# Reading a nanobody interface with HypC, substitution by substitution

The starting design is a nanobody (VHH) that sits against strands and neighbouring loops of HypC, a hydrogenase expression/formation protein from Actinomycetes. All structures and outcomes here are computed predictions, not measurements of binding.

Target sequence: MTTGSGDLPRCTDNSCITCGDTAVEVTVVELLADDLAVVETGSGREEVSVALVDAHIGATVLVHAGEAIAVIEEGS

Starting nanobody: QLQLVESGGGLVQAGGSMRLSCAASRNIANYAVGWHRQAPGKQRELVAKIANGRTRYADSVKGRFTISRDNTKNTVYLQMNSLKVEDTAVYYCAAFDIPDYEEYWGQGTQVTVSS

Folding the sequences together gives this model.
């Protein structure tokens, strides 16, 4: 039995590392529809927006408040 | 350091339009700049963001709001059309300096949409 949007935390959760005012570097592990991506934070996976960057699987992106705002490393 | 000053807020009837301005004290062309809003009793939410020549909007404002940037005036705008009572909030401008990992916020401007 699942909720239909998966098990990933949302940005309304205090445990959400990419949701805060602190920018974090994370690795893209999956690209989703609607300019979303799953990223690996080191403490788990989170969903972020990649609408503002050209991110690929394996890339390291800088995320602030749930938005990737820069690509730090391209991954390939 | 960097100062952001929002202006253009006020009272508007539902269905109306309003343009907010975020004037920066220095060049912010390479910053990630966003508009956020906080309604009474609610958490602050992203409304629109501009970075890297691209824009993103919250679903609740898509098609009605437009973020734009005028680098010659160090100013970012939020054009708000087809305003609804639910758009009533304090609107904040925020700018993030990517190389220095520094975040700056304005003081906010009140937008009130009456029915």
């Amino acid at each position: 039995m699942t909720t239909g949007s998966g098990d990933l935390p949302r940005c309304t959760d205090n445990s959400c590392i990419t949701c805060g005012d602190t920018a974090v570097e994370v690795t893209v592990v999956e690209l989703l529809a609607d300019d979303l991506a799953v990223v690996e934070t080191g403490s788990g996976r989170e969903e972020v927006s990649v609408a503002l960057v050209d991110a690929h699987i394996g890339a390291t992106v800088l995320v602030h408040a749930g938005e990737a705002i820069a690509v730090i490393e391209e991954g390939s | 350091q960097l100062q952001l000053v929002e202006s253009g807020g006020g009272l508007v009837q539902a269905g109306g339009s309003m343009r907010l301005s975020c004037a920066a004290s220095r060049n912010i062309a390479n910053y990630a700049v966003g508009w956020h809003r906080q309604a009474p009793g609610k958490q602050r939410e992203l409304v629109a963001k501009i970075a890297n020549g691209r824009t993103r909007y919250a679903d609740s404002v898509k098609g009605r709001f437009t973020i734009s940037r005028d680098n010659t005036k160090n100013t970012v705008y939020l054009q708000m059309n087809s305003l609804k009572v639910e758009d009533t909030a304090v609107y904040y401008c925020a700018a993030f300096d990517i190389p220095d990992y520094e975040e700056y916020w304005g003081q906010g401007t009140q937008v009130t949409v009456s029915s």

Residues are numbered sequentially along each chain, not by an antibody scheme.

The binder's CDR2 loop gathers around target Leu52, which meets binder Lys49, Ala51, Arg54 and Arg56. The arginines also form salt bridges with target Asp54 and Glu67, respectively, and binder Asn52 hydrogen-bonds to the target backbone. Target Ile69 is covered by binder Ala32 from CDR1 and Phe96 and Ile98 from CDR3. Further along CDR3, Tyr101 and Glu103 hydrogen-bond to target Glu25 and His64, respectively.

Each trial makes substitutions in the best nanobody so far, called the parent, and is compared with it.

## Trial 1: arginine 54 to lysine

Changing arginine 54 to lysine ranks higher, and the variant becomes the parent. Lysine keeps the packing against target Leu52 and Val53 and the salt bridge with Asp54, while giving up a hydrogen bond to the Val53 backbone. That bond appears dispensable, although the contacts do not explain the gain.

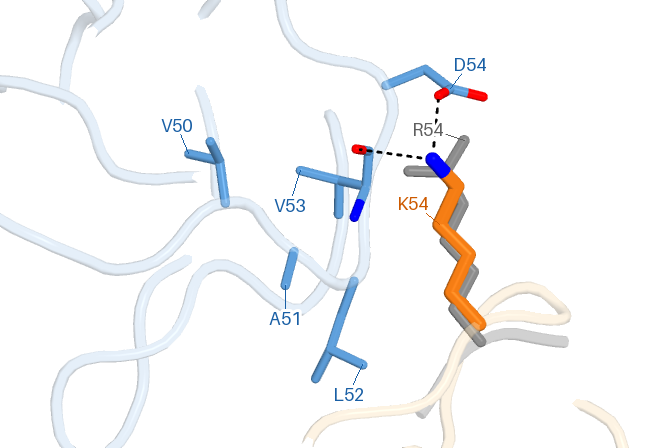
Arginine 54 to lysine beside target Leu52, Val53 and Asp54, with the old side chain gray, the new one orange and target residues blue. In every panel, a dashed line is a polar contact in that particular model; a bond that most other predictions lack is treated as absent in the text.

## Trial 2: alanine 51 to tyrosine

The substitution of alanine 51 to tyrosine ranks far lower. The binder's alanine rests its methyl group on target Leu52, whereas the tyrosine variant cannot be placed reliably on HypC. There is probably too little room for an aromatic ring.

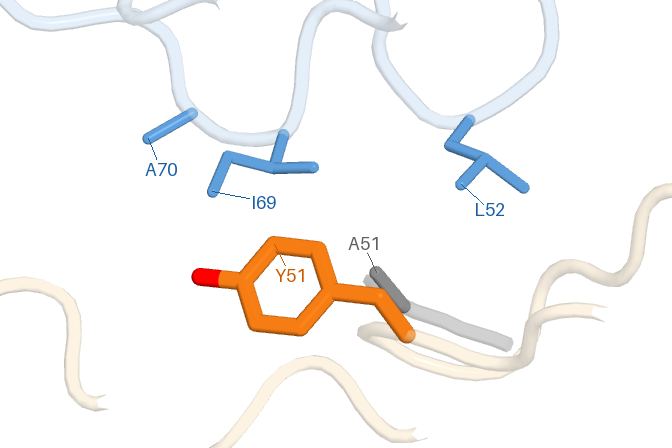
Alanine 51 to tyrosine, with target Leu52, Ile69 and Ala70.

## Trial 3: asparagine 52 to serine, glutamate 103 to arginine

Together, asparagine 52 to serine and glutamate 103 to arginine are predicted to be very harmful. In the parent, Asn52 hydrogen-bonds to the backbone of target Leu52 and Ile69, and Glu103 lies near the similarly charged target Asp21. Reversing that charge looks attractive, but the variant has no dependable binding geometry. Serine may be too short to reach the backbone, though either substitution could be responsible.

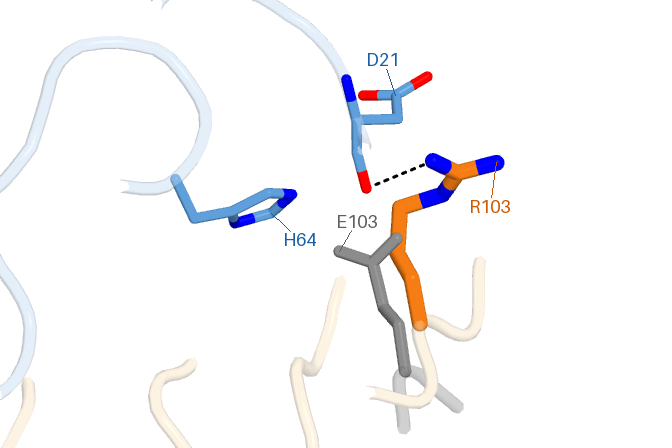
Glutamate 103 to arginine, with target Asp21 and His64.

## Trial 4: tyrosine 31 to phenylalanine, proline 99 to tyrosine

Pairing tyrosine 31 to phenylalanine with proline 99 to tyrosine ranks higher, and both are carried forward. Neither position touches HypC consistently, before or after, so contacts offer no explanation. An indirect effect on loop shape is possible, since proline restricts the backbone, but neither change is tested alone.

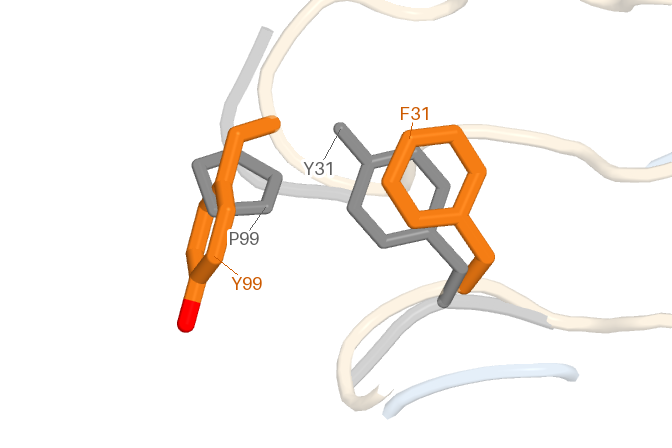
Tyrosine 31 to phenylalanine and proline 99 to tyrosine, with no target residue near enough to draw.

## Trial 5: threonine 55 to valine, phenylalanine 96 to glutamine

With threonine 55 to valine and phenylalanine 96 to glutamine, the nanobody is predicted to bind much more weakly. The parent's Thr55 only grazes target Leu52, while its Phe96 lies against target Ala23, His64 and Ile69. The variant's placement is uncertain. Putting a polar amide on that largely nonpolar patch seems the likelier cause.

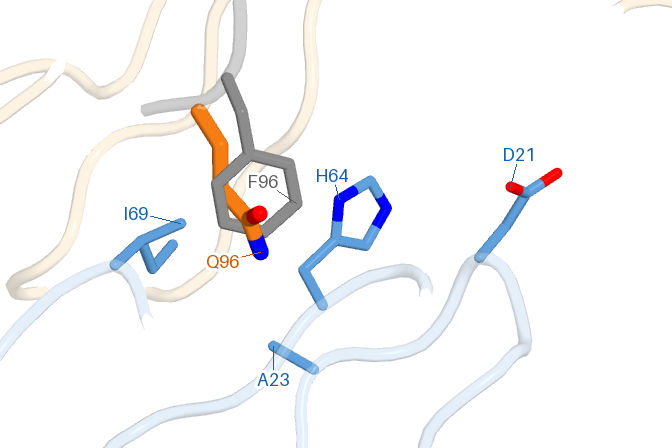
Phenylalanine 96 to glutamine, with target Asp21, Ala23, His64 and Ile69.

## Trial 6: asparagine 52 to valine

On its own, asparagine 52 to valine ranks far lower. The hydrogen bonds to the backbone of target Leu52 and Ile69 disappear, and valine makes no lasting contact in return. It is close to asparagine in size but lacks polar side-chain atoms, suggesting that filling this space is not enough.

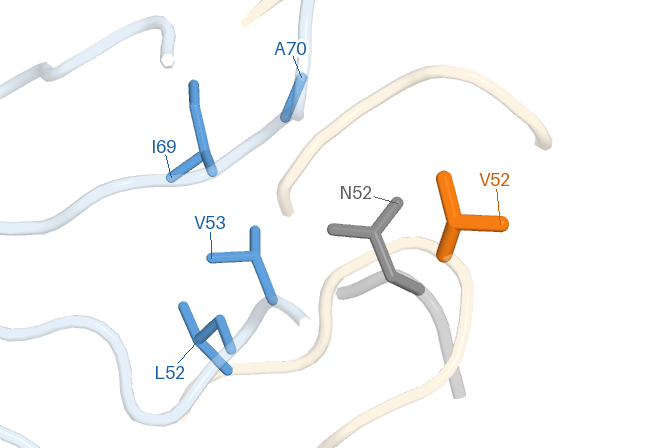
Asparagine 52 to valine, with target Leu52, Val53, Ile69 and Ala70.

## Trial 7: tyrosine 101 to leucine, glutamate 103 to histidine

The combination of tyrosine 101 to leucine and glutamate 103 to histidine is predicted to be harmful. Leucine still meets target Leu62 but loses tyrosine's contact with Ala23 and its hydrogen bond to Glu25. Histidine removes the negative charge near target Asp21 and settles against His64. The losses at binder position 101 may outweigh that apparent relief, but the effects are not separated.

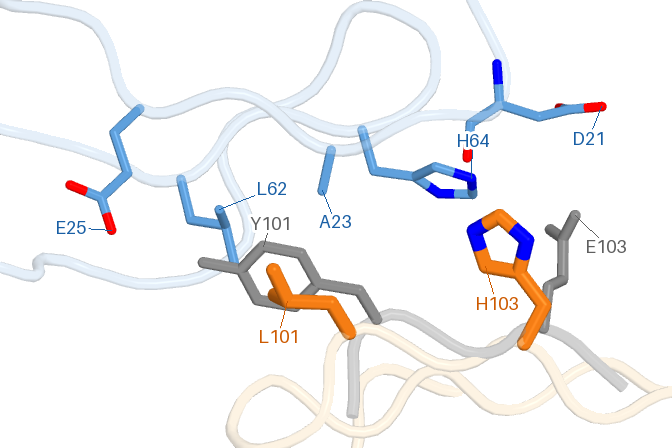
Tyrosine 101 to leucine and glutamate 103 to histidine, with target Asp21, Glu25, Leu62 and His64.

## Trial 8: lysine 54 to asparagine, phenylalanine 96 to asparagine

Changing lysine 54 to asparagine and phenylalanine 96 to asparagine ranks far lower. No trustworthy arrangement of the complex emerges. A short, neutral amide can reproduce neither lysine's salt bridge with target Asp54 nor the ring's broad packing, so both changes may contribute.

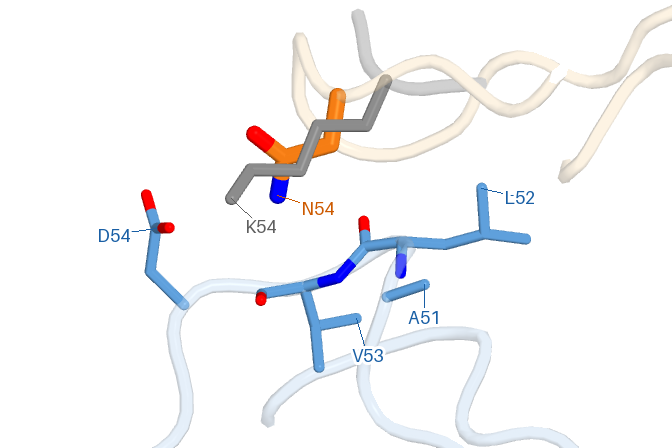
Lysine 54 to asparagine, with target Leu52, Val53 and Asp54.

## Trial 9: isoleucine 98 to methionine

The isoleucine 98 to methionine variant is predicted to bind more weakly. Both side chains lie against target Ile69 and Ala70, so their contact partners do not account for the difference. The branched, less flexible isoleucine may simply fit better.

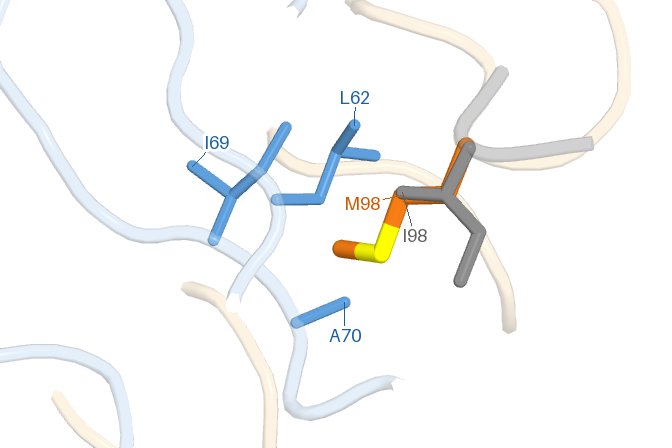
Isoleucine 98 to methionine, with target Leu62, Ile69 and Ala70.

## Trial 10: lysine 49 to tyrosine, phenylalanine 96 to tyrosine

Lysine 49 to tyrosine, combined with phenylalanine 96 to tyrosine, is predicted to be very harmful. In this parent, Lys49 touches target Leu52 and forms a salt bridge with Glu67. The variant finds no convincing position on HypC. Lost charge and added bulk at 49 could explain this, as could a hydroxyl pushed into the patch beneath binder Phe96.

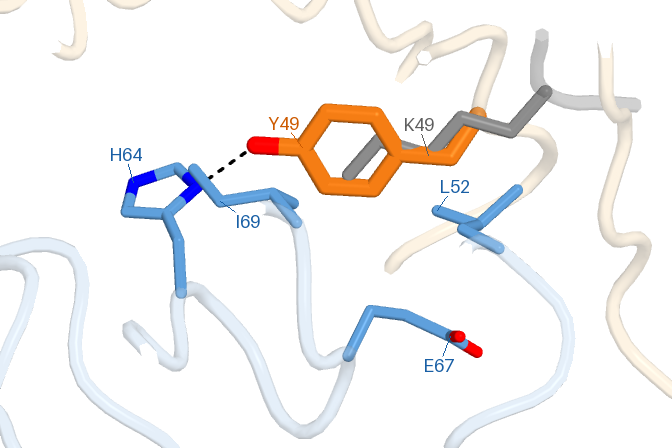
Lysine 49 to tyrosine, with target Leu52, His64, Glu67 and Ile69.

## Trial 11: lysine 54 to isoleucine, phenylalanine 96 to valine

A design carrying lysine 54 to isoleucine and phenylalanine 96 to valine ranks far lower. Its orientation is too uncertain to assign new contacts. Isoleucine cannot pair with target Asp54, and valine offers less surface than phenylalanine to target Ala23, His64 and Ile69, so each is a plausible liability.

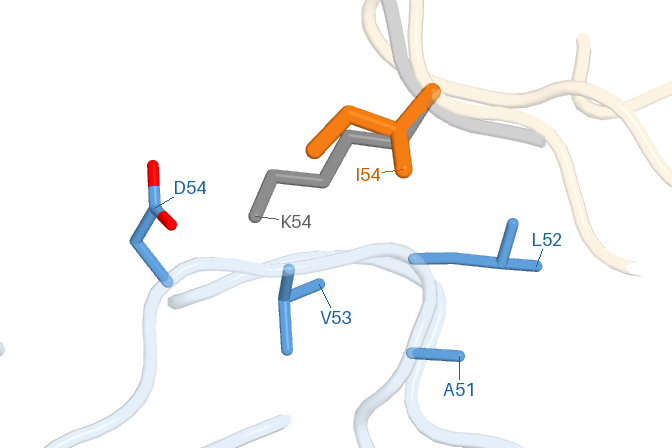
Lysine 54 to isoleucine, with the variant laid onto the earlier design's pose beside target Leu52, Val53 and Asp54.

## Trial 12: asparagine 52 to glutamine

Changing asparagine 52 to glutamine ranks lower. The amide is retained, yet the backbone hydrogen bonds give way to glancing contacts with target Leu52, Val53, Ile69, Ala70 and Val71. Hydrogen bonds depend on distance and angle, and the extra methylene probably moves the amide out of position.

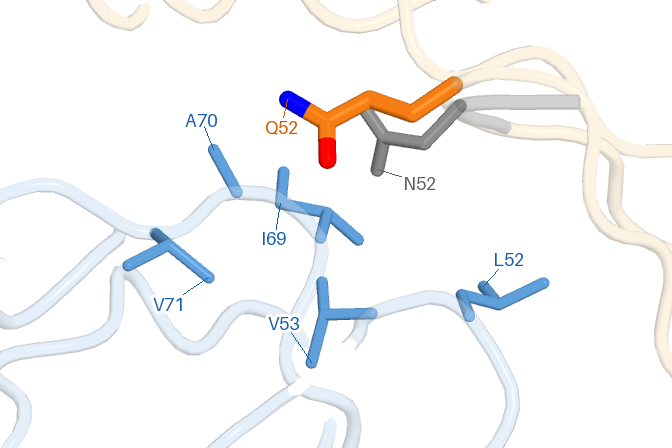
Asparagine 52 to glutamine, with target Leu52, Val53, Ile69, Ala70 and Val71.

## Trial 13: phenylalanine 96 to valine

Taken alone, phenylalanine 96 to valine is predicted to be harmful. Valine reaches target His64 and Ile69 but no longer Ala23. Elsewhere, binder Arg44 gains a salt bridge with target Asp21 and binder Lys49 gains hydrogen bonds to His64, while binder Lys54 and Arg56 lose their packing on target Val53 and Ala51, respectively. The new polar contacts apparently do not replace the ring.

Trial 11 falls further from the same parent, suggesting that its isoleucine at 54 carries an additional cost.

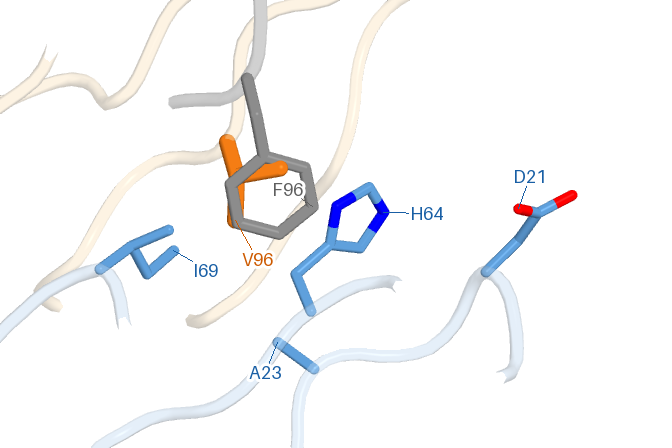
Phenylalanine 96 to valine, with target Asp21, Ala23, His64 and Ile69.

## Trial 14: arginine 56 to lysine, tyrosine 101 to arginine

With arginine 56 to lysine and tyrosine 101 to arginine, the design is predicted to bind more tightly and becomes the parent. Binder Lys56 keeps the salt bridge with target Glu67 and the contact with target Ala51, but leaves Ser49 and Leu52. Binder Arg101 stays on target Leu62, lets go of Ala23, and replaces the hydrogen bond to Glu25 with packing and a salt bridge. Arginine's long stem and charged tip seem suited to a leucine beside an acid, although the credit belongs to the pair.

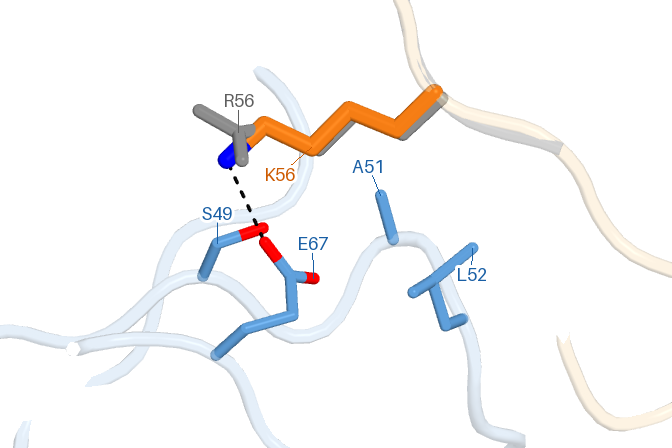
Arginine 56 to lysine, with target Ser49, Ala51, Leu52 and Glu67.

## Trial 15: asparagine 52 to arginine

Against the new parent, asparagine 52 to arginine ranks far lower. Arginine can donate hydrogen bonds, but here it loses those to the backbone of target Leu52 and Ile69 and forms no persistent contact. As with valine and glutamine, the likely problem is the loss of a precisely placed short amide.

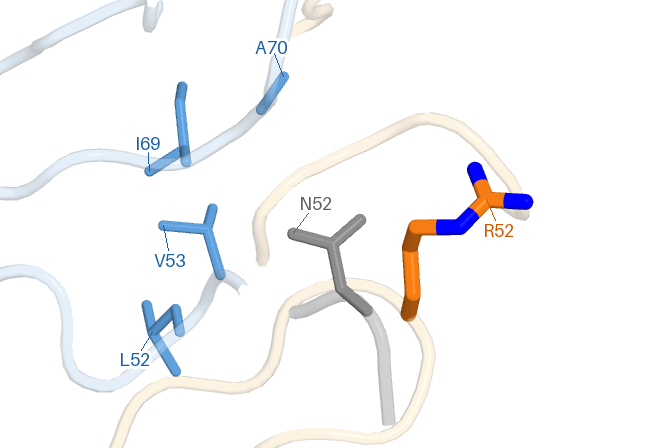
Asparagine 52 to arginine, with target Leu52, Val53, Ile69 and Ala70.

## Trial 16: phenylalanine 96 to isoleucine, arginine 101 to lysine

Weaker binding is predicted for phenylalanine 96 to isoleucine with arginine 101 to lysine. Isoleucine keeps target His64 and Ile69 but misses Ala23. Lysine preserves the salt bridge with target Glu25 and touches Ala23 and Leu62. Meanwhile, binder Glu103 gains a hydrogen bond to target His64, and binder Lys56 leaves target Ala51. The resemblance to trial 13 points toward the missing ring, without clearing the lysine.

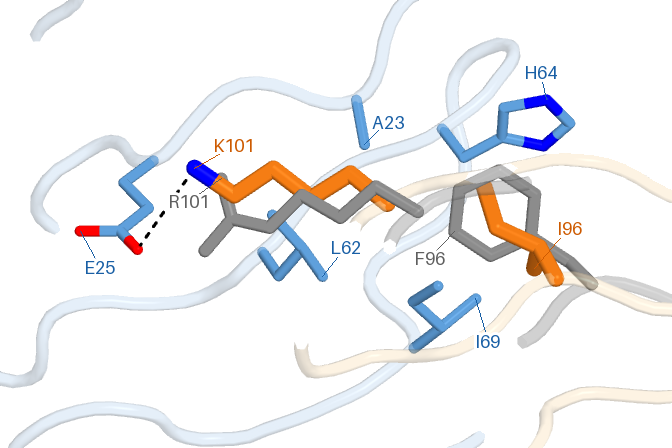
Phenylalanine 96 to isoleucine and arginine 101 to lysine, with target Ala23, Glu25, Leu62, His64 and Ile69.

## Trial 17: lysine 54 to arginine, lysine 56 to arginine

Reverting lysine 54 to arginine and lysine 56 to arginine ranks lower. Binder Arg54 regains its hydrogen bond to the target Val53 backbone but now touches Asp54 without a salt bridge. Binder Arg56 recovers target Ser49 and Leu52 and stays paired with Glu67. Broader contact thus need not help. The result agrees with trial 1 and leaves the preference at 56 unresolved.

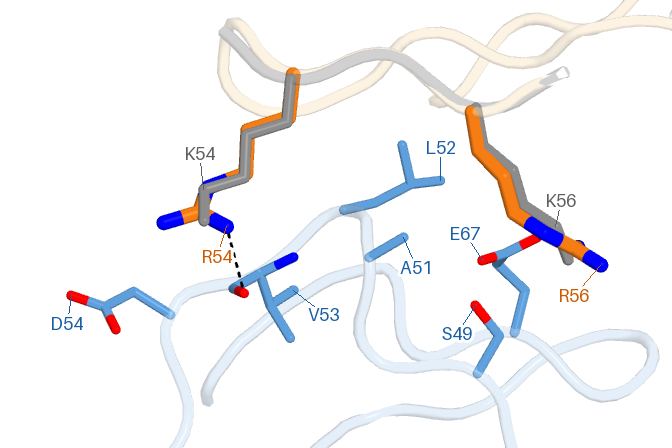
Lysines 54 and 56 to arginine, with target Ser49, Leu52, Val53, Asp54 and Glu67.

## Trial 18: threonine 55 to serine, arginine 101 to asparagine

Threonine 55 to serine plus arginine 101 to asparagine is predicted to be harmful. Serine, like threonine, only brushes target Leu52. Asparagine hydrogen-bonds to the target Ala23 backbone but abandons Glu25 and Leu62, the latter now meeting binder Ile98. The lost salt bridge and packing at 101 are the likelier explanation.

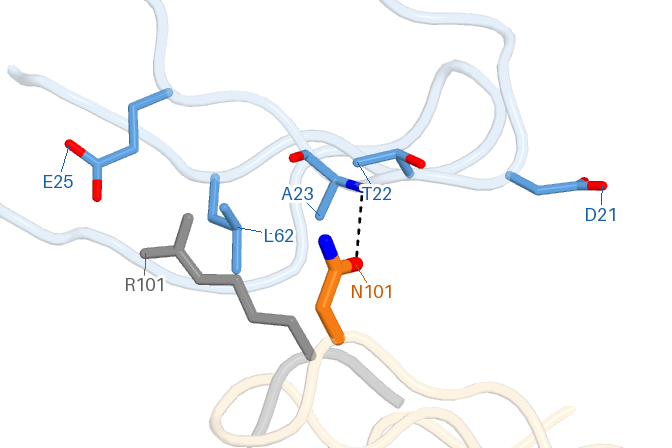
Arginine 101 to asparagine, with target Ala23, Glu25 and Leu62.

## Trial 19: lysine 49 to leucine, lysine 54 to valine

The variant with lysine 49 to leucine and lysine 54 to valine ranks far lower. Both parent lysines lean on target Leu52, so nonpolar replacements might seem reasonable, yet no well-defined complex results. Removing the partner of target Asp54 probably matters, though position 49 may share the blame.

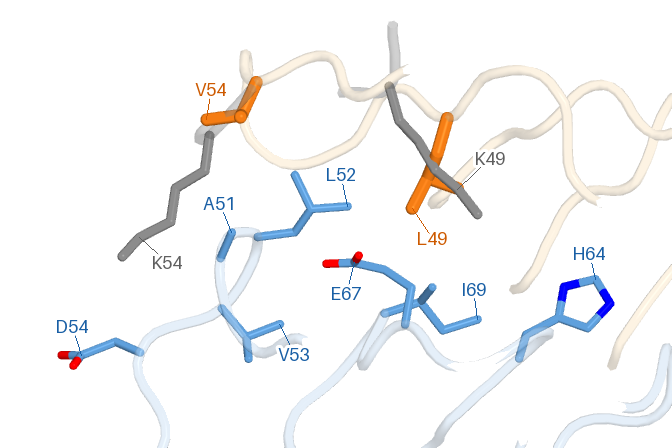
Lysine 49 to leucine and lysine 54 to valine, with target Leu52, Asp54, His64 and Glu67.

## The final design

The best design is the one from trial 14. It carries arginine 54 to lysine, tyrosine 31 to phenylalanine, proline 99 to tyrosine, arginine 56 to lysine and tyrosine 101 to arginine. It ranks far higher than the start, and its interface is predicted with moderate confidence.

Final nanobody: QLQLVESGGGLVQAGGSMRLSCAASRNIANFAVGWHRQAPGKQRELVAKIANGKTKYADSVKGRFTISRDNTKNTVYLQMNSLKVEDTAVYYCAAFDIYDREEYWGQGTQVTVSS

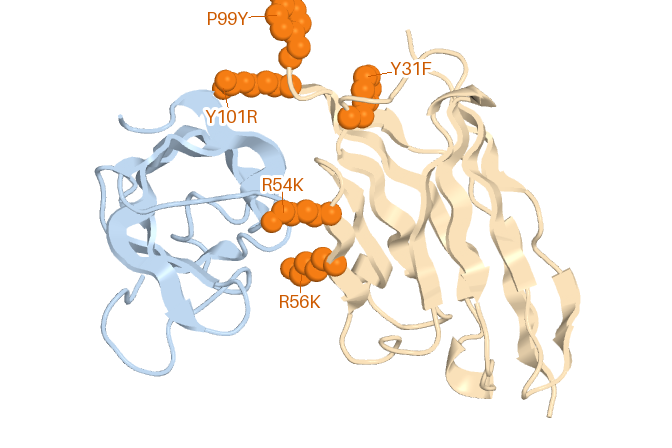
The whole final complex, with HypC pale blue, the nanobody pale orange and side chains that differ from the start as orange spheres.

## What HypC wants from a binder

The predictions favor a close fit around target Leu52 and Ile69. On the binder, that means a small alanine at 51, asparagine at 52 to bond with the target backbone, phenylalanine at 96 to span target Ala23, His64 and Ile69, and isoleucine at 98. Single substitutions support each choice.

Around this core, they favor long, positive side chains facing the target's acids: binder Lys54 with Asp54, Lys56 with Glu67 and Arg101 with Glu25. Only the preference at 54 is tested alone. The case for binder Lys49, and for Phe31 and Tyr99 outside the contact surface, also rests on paired changes.

The designs to avoid, by these predictions, add a bulky ring at 51, replace the asparagine at 52, trade away the phenylalanine at 96, remove the positive charge at 54, or put a side chain at 101 that cannot engage target Glu25.